Student: The target is a DNA methylase from Longimonas: MTRFPYDRNLRPLARALRKNMTKSERRLWTHLRRKQRGYTFNQQFIIGRYIVDFYARQLRLAIEVDGVTHDYEQGDGSDAERQRALEALGITMLRFSSTRIFKDLEQVLYEIDACIDGCERKRRSQ

The starting binder is a nanobody: QVQLVESGGGLVQPGGSLRLSCAASRSLSRFKITGWYRQAPGKERESVASHLSGGSTEYADSVKGRFTISRDNAKNTVYLQMNSLKPEDTAVYYCTTLPPSKDGLSWGQGTQVTVSS

Computed backbone of the complex, before any changes:
Amino acid sequence: MTRFPYDRNLRPLARALRKNMTKSERRLWTHLRRKQRGYTFNQQFIIGRYIVDFYARQLRLAIEVDGVTHDYEQGDGSDAERQRALEALGITMLRFSSTRIFKDLEQVLYEIDACIDGCERKRRSQ
Amino acid sequence: QVQLVESGGGLVQPGGSLRLSCAASRSLSRFKITGWYRQAPGKERESVASHLSGGSTEYADSVKGRFTISRDNAKNTVYLQMNSLKPEDTAVYYCTTLPPSKDGLSWGQGTQVTVSS
Repeated sequence: MTRFPYDRNLRPLARALRKNMTKSERRLWTHLRRKQRGYTFNQQFIIGRYIVDFYARQLRLAIEVDGVTHDYEQGDGSDAERQRALEALGITMLRFSSTRIFKDLEQVLYEIDACIDGCERKRRSQ
Repeated sequence: QVQLVESGGGLVQPGGSLRLSCAASRSLSRFKITGWYRQAPGKERESVASHLSGGSTEYADSVKGRFTISRDNAKNTVYLQMNSLKPEDTAVYYCTTLPPSKDGLSWGQGTQVTVSS
């Protein structure tokens, strides 16, 4: 799978994010690593001008962990533009709140697995 | 789009100190990473220091122990305190931010730091 072009200036920042994962990111990572869901996921993966939290290249599947409550995590209009840009590249986007990672992990993993199945069907139908 | 304005650059002797400032047009508490890059003539731009929203900091090996990044959320300003400056630190220093959506770097215009006797 050919990698999308990306901004090389993001490389040190992606590295910093990997060294300093949040608790919710780390908790989810322990269930994505080592092909536990059947595919390799990369942490803090760079696509174009964006960094996604977790990405499976074979599936073009990105998984995002949003911070706690919307009071200080929301209000940035660029979220919709980012979503559209990544989806225009054929990337499937999943988003989970950090609260769900801590309190609803089994359901989160179920949704991830269902999405993987959907991505596999999409890849086969071309 | 956030606007970033750097200041505090100048000419300083080896061993000296400078404090760079970067004023942001939006609240710094909204940025995932705020940081400093530098570019010397004929060289690639390199990361110098980063301040992550969770409070963690990262530094290039060449500046560890000499440079300190800090953030003042009340003033929407990030600082780079540069001590024990060396001629190798001569470069244009750029402030940059990565928003919480991680959807692209914003850059300031740069401020020149020259370390020379």

How does it sit on the target?

Tutor: All structures and binding outcomes here are computed, not measured. Numbering runs sequentially along each chain, without an antibody scheme. The binder's Ile33, Leu52, Leu98 and Leu105 cover a helical face bearing the target's Leu10, Leu13, Ala16 and Leu17. In the binder's CDR3 loop, Lys102 and Gly104 pair backbone to backbone with target Ile51 and Arg49. This design is our first reference, and any improvement replaces it.

Student: The first round is p.Leu52Phe + p.Asp103Gly. Binder Leu52, in CDR2, rests against target Ala16, Leu17 and Asn20, while Asp103 meets target Arg49 and Tyr50. What happens?

Tutor: The design is less likely to bind, by the model. Phe52 loses target Asn20, and Gly103 keeps the backbone hydrogen bond to target Arg49 but loses Tyr50. Either loss could matter.

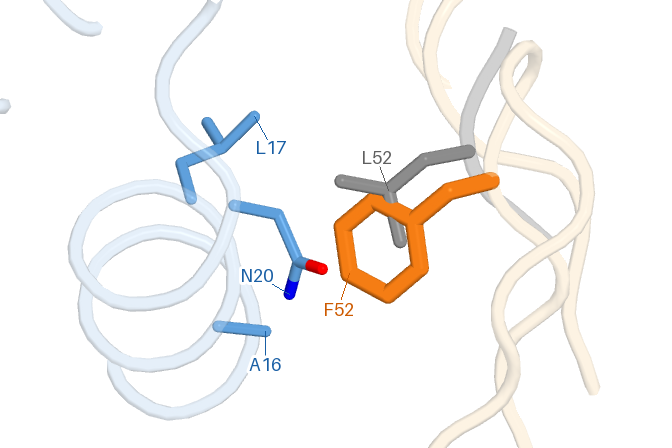
Binder edit p.Leu52Phe, with the old side chain gray, the new one orange, and target Ala16, Leu17 and Asn20 blue. Here and below, any dashes link polar atoms that lie close in one sampled model; some don't hold up in repeat predictions, and the text doesn't count them.

Student: What about p.Ser56Phe + p.Leu105Phe? Ser56, in CDR2, hydrogen-bonds to target Asn20, and Leu105, in CDR3, nestles among target Asn9, Leu10 and Leu13.

Tutor: By the model, binding is less likely. Both rings keep those neighbours, but the hydrogen bond goes and the binder shifts. Extra bulk may be responsible, at either site.

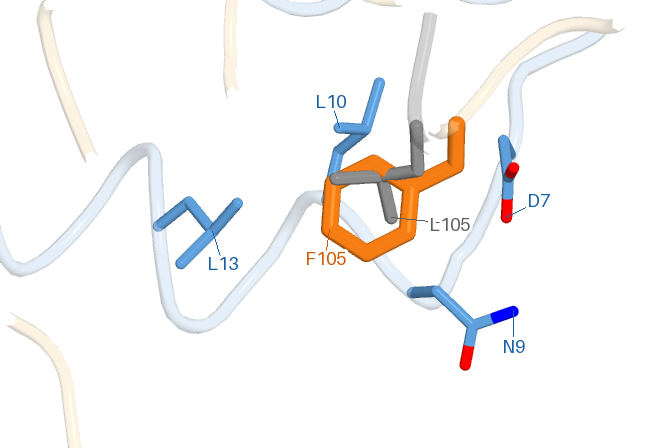
Edit p.Leu105Phe beside target Asn9, Leu10 and Leu13.

Student: And p.Ile33Asp? This CDR1 isoleucine lies against target Leu13 and Leu17.

Tutor: The model rates it less likely to bind. Asp33 reaches only target Leu13, and a short, charged side chain probably suits these oily neighbours poorly.

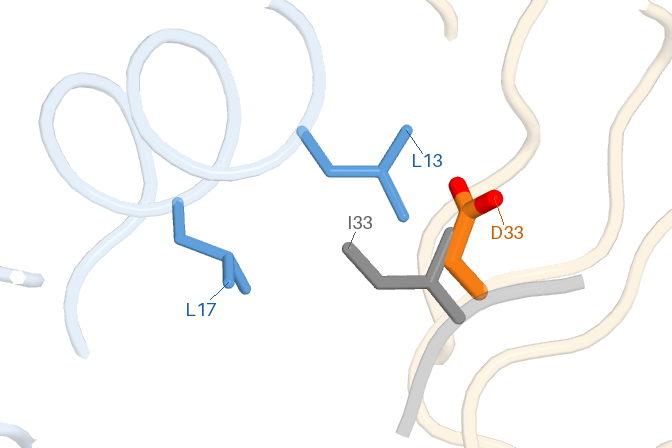
Edit p.Ile33Asp with target Leu13 and Leu17.

Student: How does p.Leu105Asn fare, replacing the leucine on target Asn9, Leu10 and Leu13?

Tutor: It is far less likely to bind, by the model. Asn105 retains only target Leu10, the binder moves, and its Lys102 loses target Gln44 and Ile51. The leucine's hydrophobic fit seems to hold the wider loop in place.

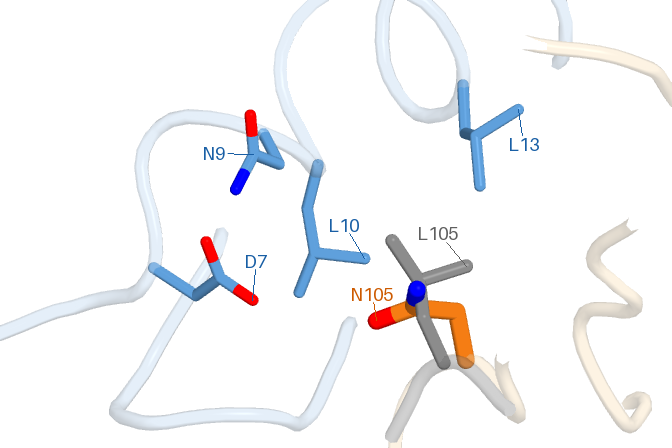
Edit p.Leu105Asn near target Asn9, Leu10 and Leu13.

Student: Next is p.Leu52Ile + p.Leu105Tyr, changing the leucines that cover target Ala16 and Leu17, and Leu10 and Leu13, respectively.

Tutor: The model makes binding far less likely. It finds no reliable placement for the binder, so contacts cannot explain the result or separate the edits.

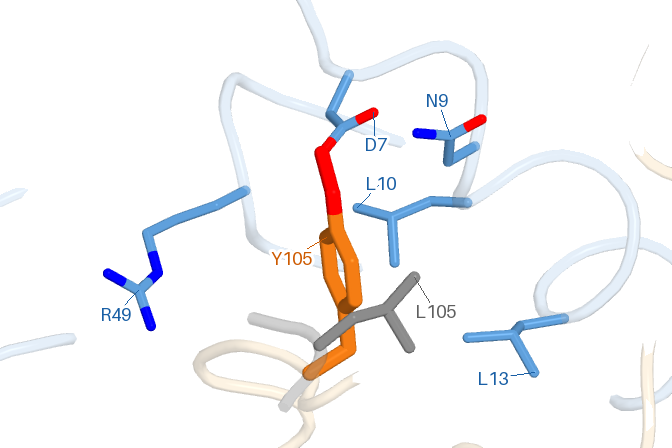
Edit p.Leu105Tyr with target Asn9, Leu10, Leu13 and Arg49.

Student: What does p.Leu98Gly do? That CDR3 leucine touches target Leu13.

Tutor: It leaves the design less likely to bind, by the model. Gly98 hardly reaches target Leu13, and the binder repositions, gaining salt bridges but losing CDR3 hydrogen bonds to target Gln44, Ile51 and Arg82. The leucine may brace the loop.

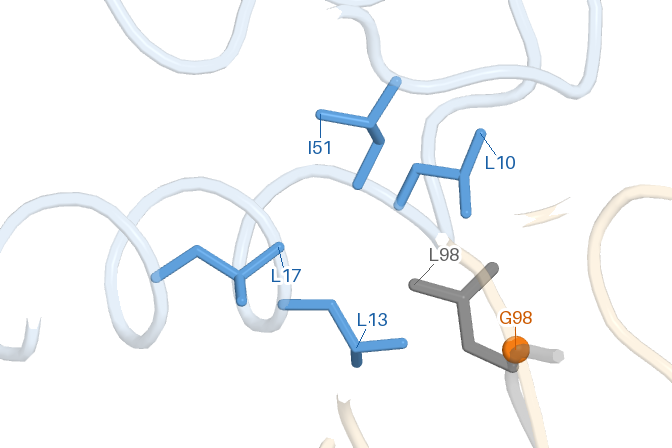
Edit p.Leu98Gly among target Leu10, Leu13, Leu17 and Ile51.

Student: And p.Pro100Phe, at a CDR3 proline with no consistent target contact?

Tutor: This design is more likely to bind, by the model, and becomes the reference. Phe100 only grazes target Gln74, so contacts explain little. Removing proline's backbone constraint might help.

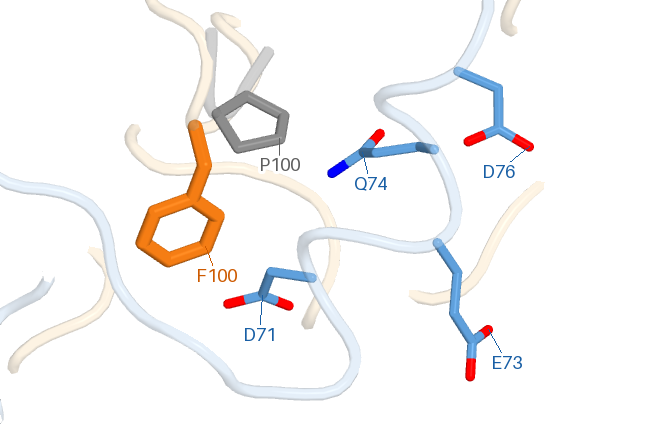
Edit p.Pro100Phe near target Asp71, Glu73, Gln74 and Asp76.

Student: Then comes p.Leu52Lys, at the leucine on target Ala16, Leu17 and Asn20.

Tutor: By the model, it is far less likely to bind. Lys52 keeps only target Asn20, and binder Ser56 and Glu58 lose contacts too. A charge on this nonpolar patch probably unsettles CDR2.

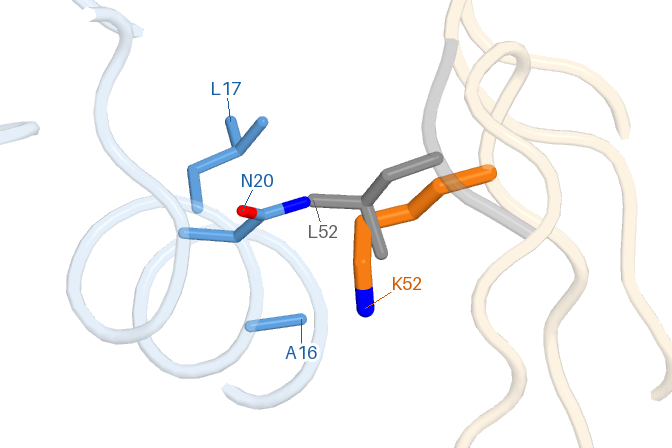
Edit p.Leu52Lys beside target Ala16, Leu17 and Asn20.

Student: What of p.Leu98Ser, where the leucine meets target Leu13?

Tutor: Binding becomes far less likely in the model, with no dependable pose to inspect. Together with the glycine result, this suggests the position needs hydrophobic bulk.

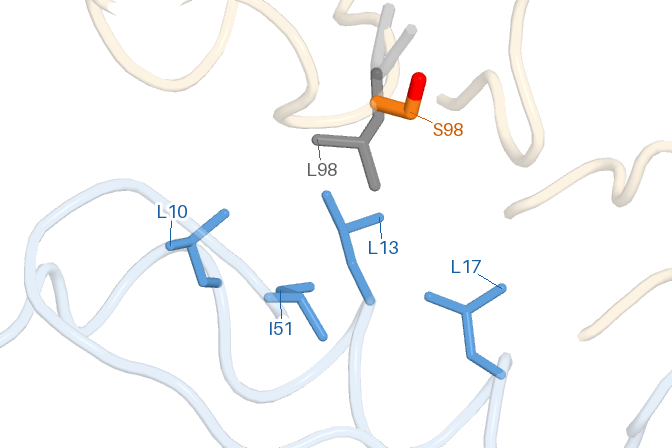
Edit p.Leu98Ser with target Leu10, Leu13, Leu17 and Ile51.

Student: The next round is p.Lys32Arg + p.Ser56Met. Lys32, in CDR1, leans on target Leu17, and Ser56 hydrogen-bonds to target Asn20.

Tutor: The model finds it more likely to bind, so both edits join the reference. Arg32 keeps target Leu17 and adds a hydrogen bond to the backbone of target Asn20, while Met56 touches that residue without bonding. Binder Lys102 gains a salt bridge to target Glu25, though Leu98 slips off target Leu13. Arginine's reach may help, but neither edit is tested alone.

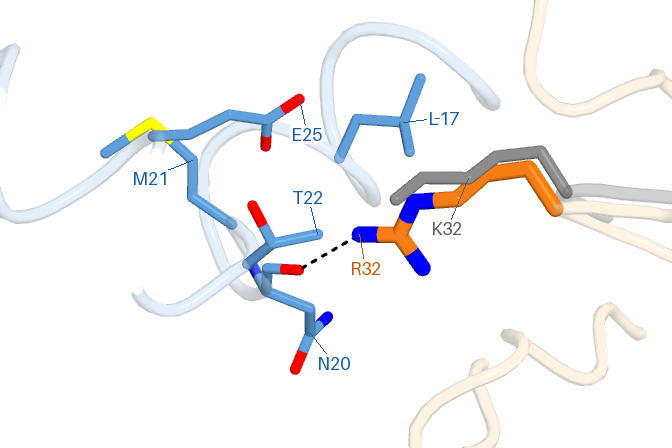
Edit p.Lys32Arg beside target Leu17, Asn20 and Glu25.

Student: How about p.Ile33Leu, at the isoleucine spanning target Leu13 and Leu17?

Tutor: It is less likely to bind, by the model. Like aspartate, leucine loses target Leu17, so shape appears to matter as well as hydrophobicity.

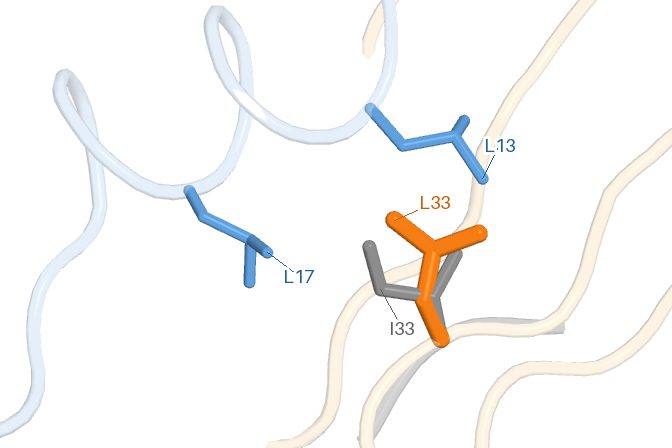
Edit p.Ile33Leu with target Leu13 and Leu17.

Student: And p.Met56Ala + p.Phe100Trp + p.Asp103Ser? Met56 touches target Asn20, and Phe100 has no stable partner. Asp103 now forms a salt bridge with target Arg49 and lies against Tyr50 and Arg82.

Tutor: Together they make binding more likely, by the model, and this becomes the reference. Trp100 settles against target Thr69. Ser103 gives up the salt bridge and target Arg82 but keeps Tyr50 and the backbone bond to Arg49, while Ala56 just brushes target Asn20. The larger ring's new contact is a plausible contributor, though its effect is not isolated.

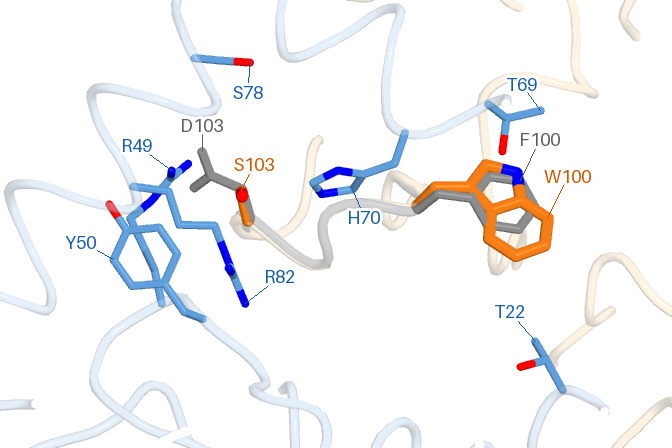
Edits p.Asp103Ser + p.Phe100Trp with target Arg49, Tyr50, Thr69 and Arg82.

Student: What happens with p.Ser29His? This CDR1 serine skims target Thr69.

Tutor: The model finds it about as likely to bind, and the reference stays. His29 only skims target Tyr72, suggesting a peripheral position.

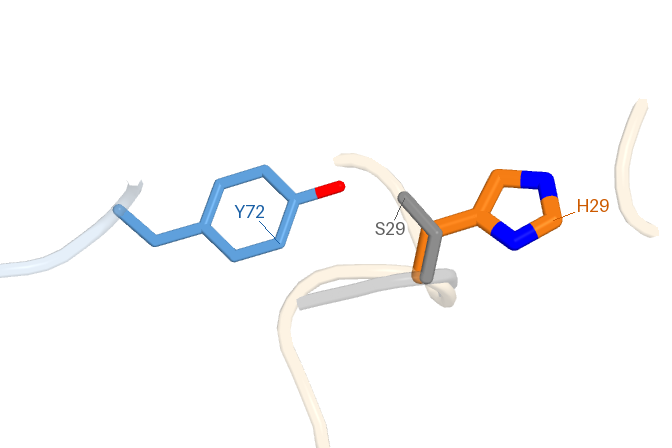
Edit p.Ser29His near target Tyr72.

Student: Next is p.Pro99Ala + p.Ser101Val + p.Gly104Asp, all in CDR3. Pro99 grazes target Glu73, Ser101 hydrogen-bonds to target Glu73 and Arg82, and Gly104 pairs with target Arg49.

Tutor: That design is less likely to bind, by the model. Asp104 adds a salt bridge to target Arg49, but binder Ser103 loses its bond there. Ala99 has no lasting contact, and Val101 meets target Asp79 but loses Glu73. The lost hydrogen bonds may outweigh the gains.

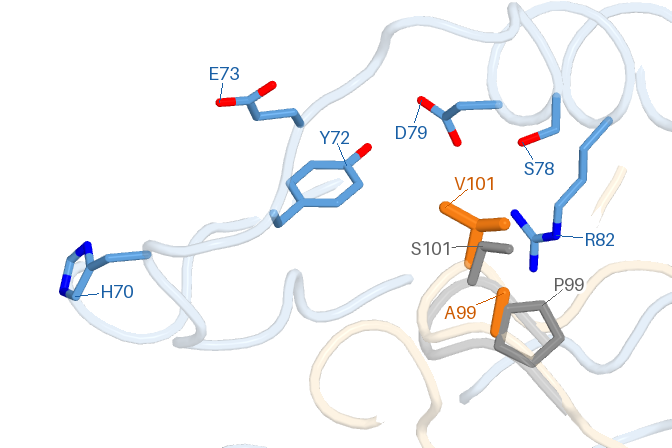
Edits p.Ser101Val + p.Pro99Ala with target Glu73, Asp79 and Arg82.

Student: And p.Ile33Leu + p.Ser101Gly, where Ile33 covers target Leu13 and Leu17, and Ser101 bonds to target Glu73 and Arg82?

Tutor: By the model, binding is less likely. Leu33 again misses target Leu17, and Gly101 keeps only the backbone bond to target Arg82. Since p.Ile33Leu is unfavourable alone, glycine's share is uncertain.

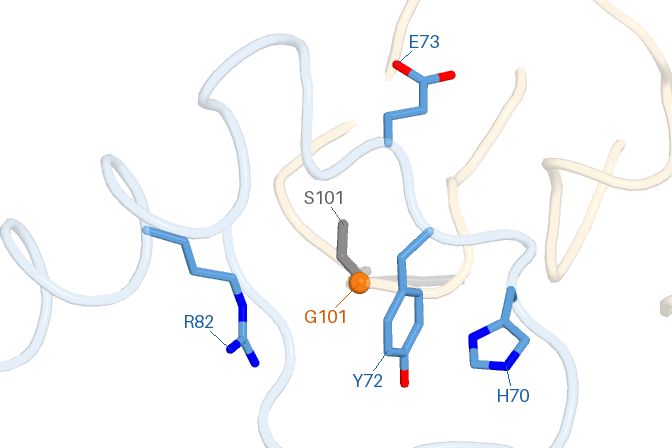
Edit p.Ser101Gly near target Glu73 and Arg82.

Student: What about p.Glu58Ser + p.Ser103Tyr? Glu58, in CDR2, touches target Ala16, forms a salt bridge with Lys19 and hydrogen-bonds to Asn20. Ser103 meets target Arg49 and Tyr50.

Tutor: The model rates it less likely to bind. Tyr103 adds contacts with target Ser78, Glu81 and Arg82, but Ser58 loses all of glutamate's partners. The added packing apparently cannot replace them, although tyrosine could carry its own cost.

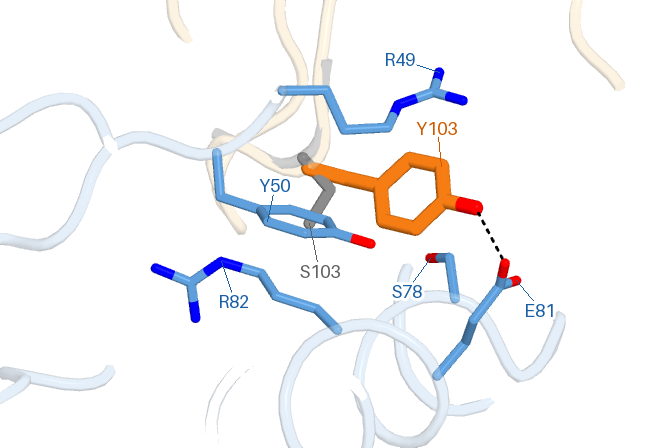
Edit p.Ser103Tyr among target Arg49, Tyr50, Ser78, Glu81 and Arg82.

Student: How does p.Ile33Lys + p.Ser50Asn fare? Ile33 sits on target Leu13 and Leu17, and binder Ser50, in CDR2, lightly touches that same Leu13.

Tutor: It is far less likely to bind, by the model, and no trustworthy pose emerges. A charge against the target's leucines is a reasonable suspect, but Asn50 may contribute.

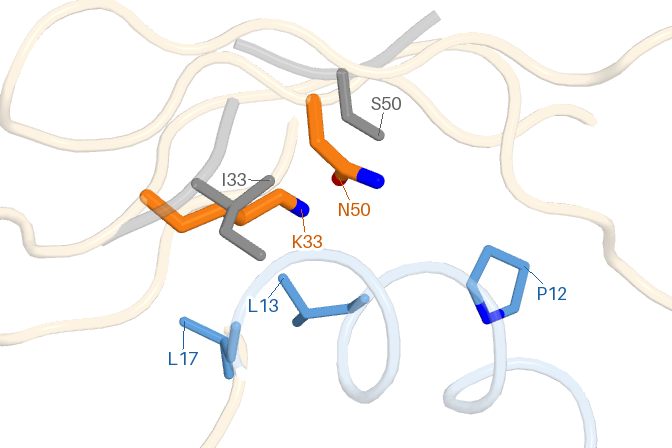
Edits p.Ile33Lys + p.Ser50Asn with target Pro12, Leu13 and Leu17.

Student: And p.Ile33Val + p.Ser101Tyr + p.Ser103Leu? Their current target partners are Leu13 and Leu17, Glu73 and Arg82, and Arg49 and Tyr50, respectively.

Tutor: The model makes binding far less likely. Val33 keeps both leucines. Tyr101 trades target Glu73 for Asp79 and Arg95, Leu103 trades target Tyr50 for Ser78 and Arg82, and Trp100 leaves target Thr69. Crowding in CDR3 is plausible, though no edit can be singled out.

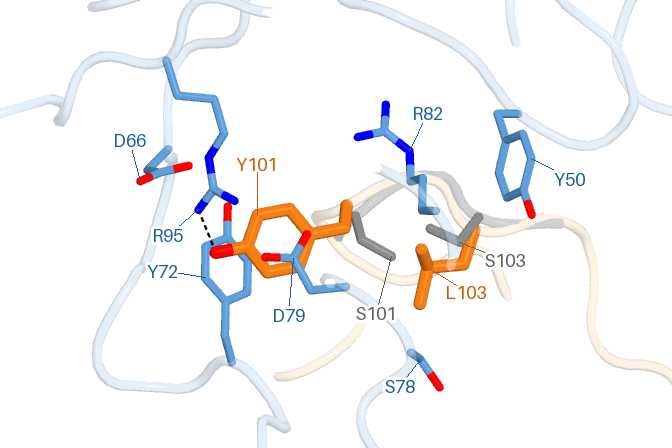
Edits p.Ser101Tyr + p.Ser103Leu with target Tyr50, Ser78, Asp79, Arg82 and Arg95.

Student: Which design is best overall?

Tutor: The reference from round twelve, which differs from the start by p.Lys32Arg + p.Ser56Ala + p.Pro100Trp + p.Asp103Ser. By the model, it is far more likely to bind than the starting design, and its interface is confidently predicted.

Its sequence is: QVQLVESGGGLVQPGGSLRLSCAASRSLSRFRITGWYRQAPGKERESVASHLSGGATEYADSVKGRFTISRDNAKNTVYLQMNSLKPEDTAVYYCTTLPWSKSGLSWGQGTQVTVSS

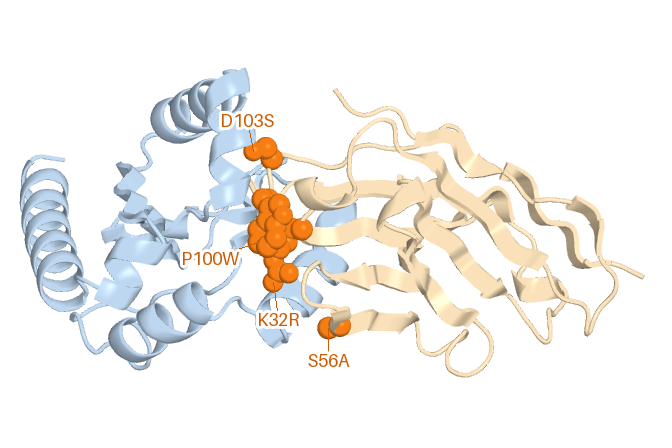
The final complex, with the target pale blue, the binder pale orange, and side chains that differ from the start as orange spheres.

Student: So what does this target want from a binder?

Tutor: The predictions favor well-fitted aliphatic side chains over the target's leucine-rich helix: binder Ile33, Leu52, Leu98 and Leu105. Beside them, they favor Arg32 and Glu58, whose polar groups reach target Asn20 and, for the glutamate, Lys19.

In CDR3, the favored design has aromatic Trp100 on target Thr69, Ser101 bonding to target Glu73, and positive Lys102 between target Glu25 and Asp53. Small Ser103 and Gly104 offer backbone bonds to target Arg49. Support for these choices, and for Arg32 and Glu58, comes mostly from combined edits or contacts alone.

The predictions argue against charge at binder positions 33 and 52, small or polar replacements at 98 and 105, and even leucine at 33. More tentatively, they disfavor rings at 105 and bulk at 101 and 103, where new contacts come at the expense of existing ones.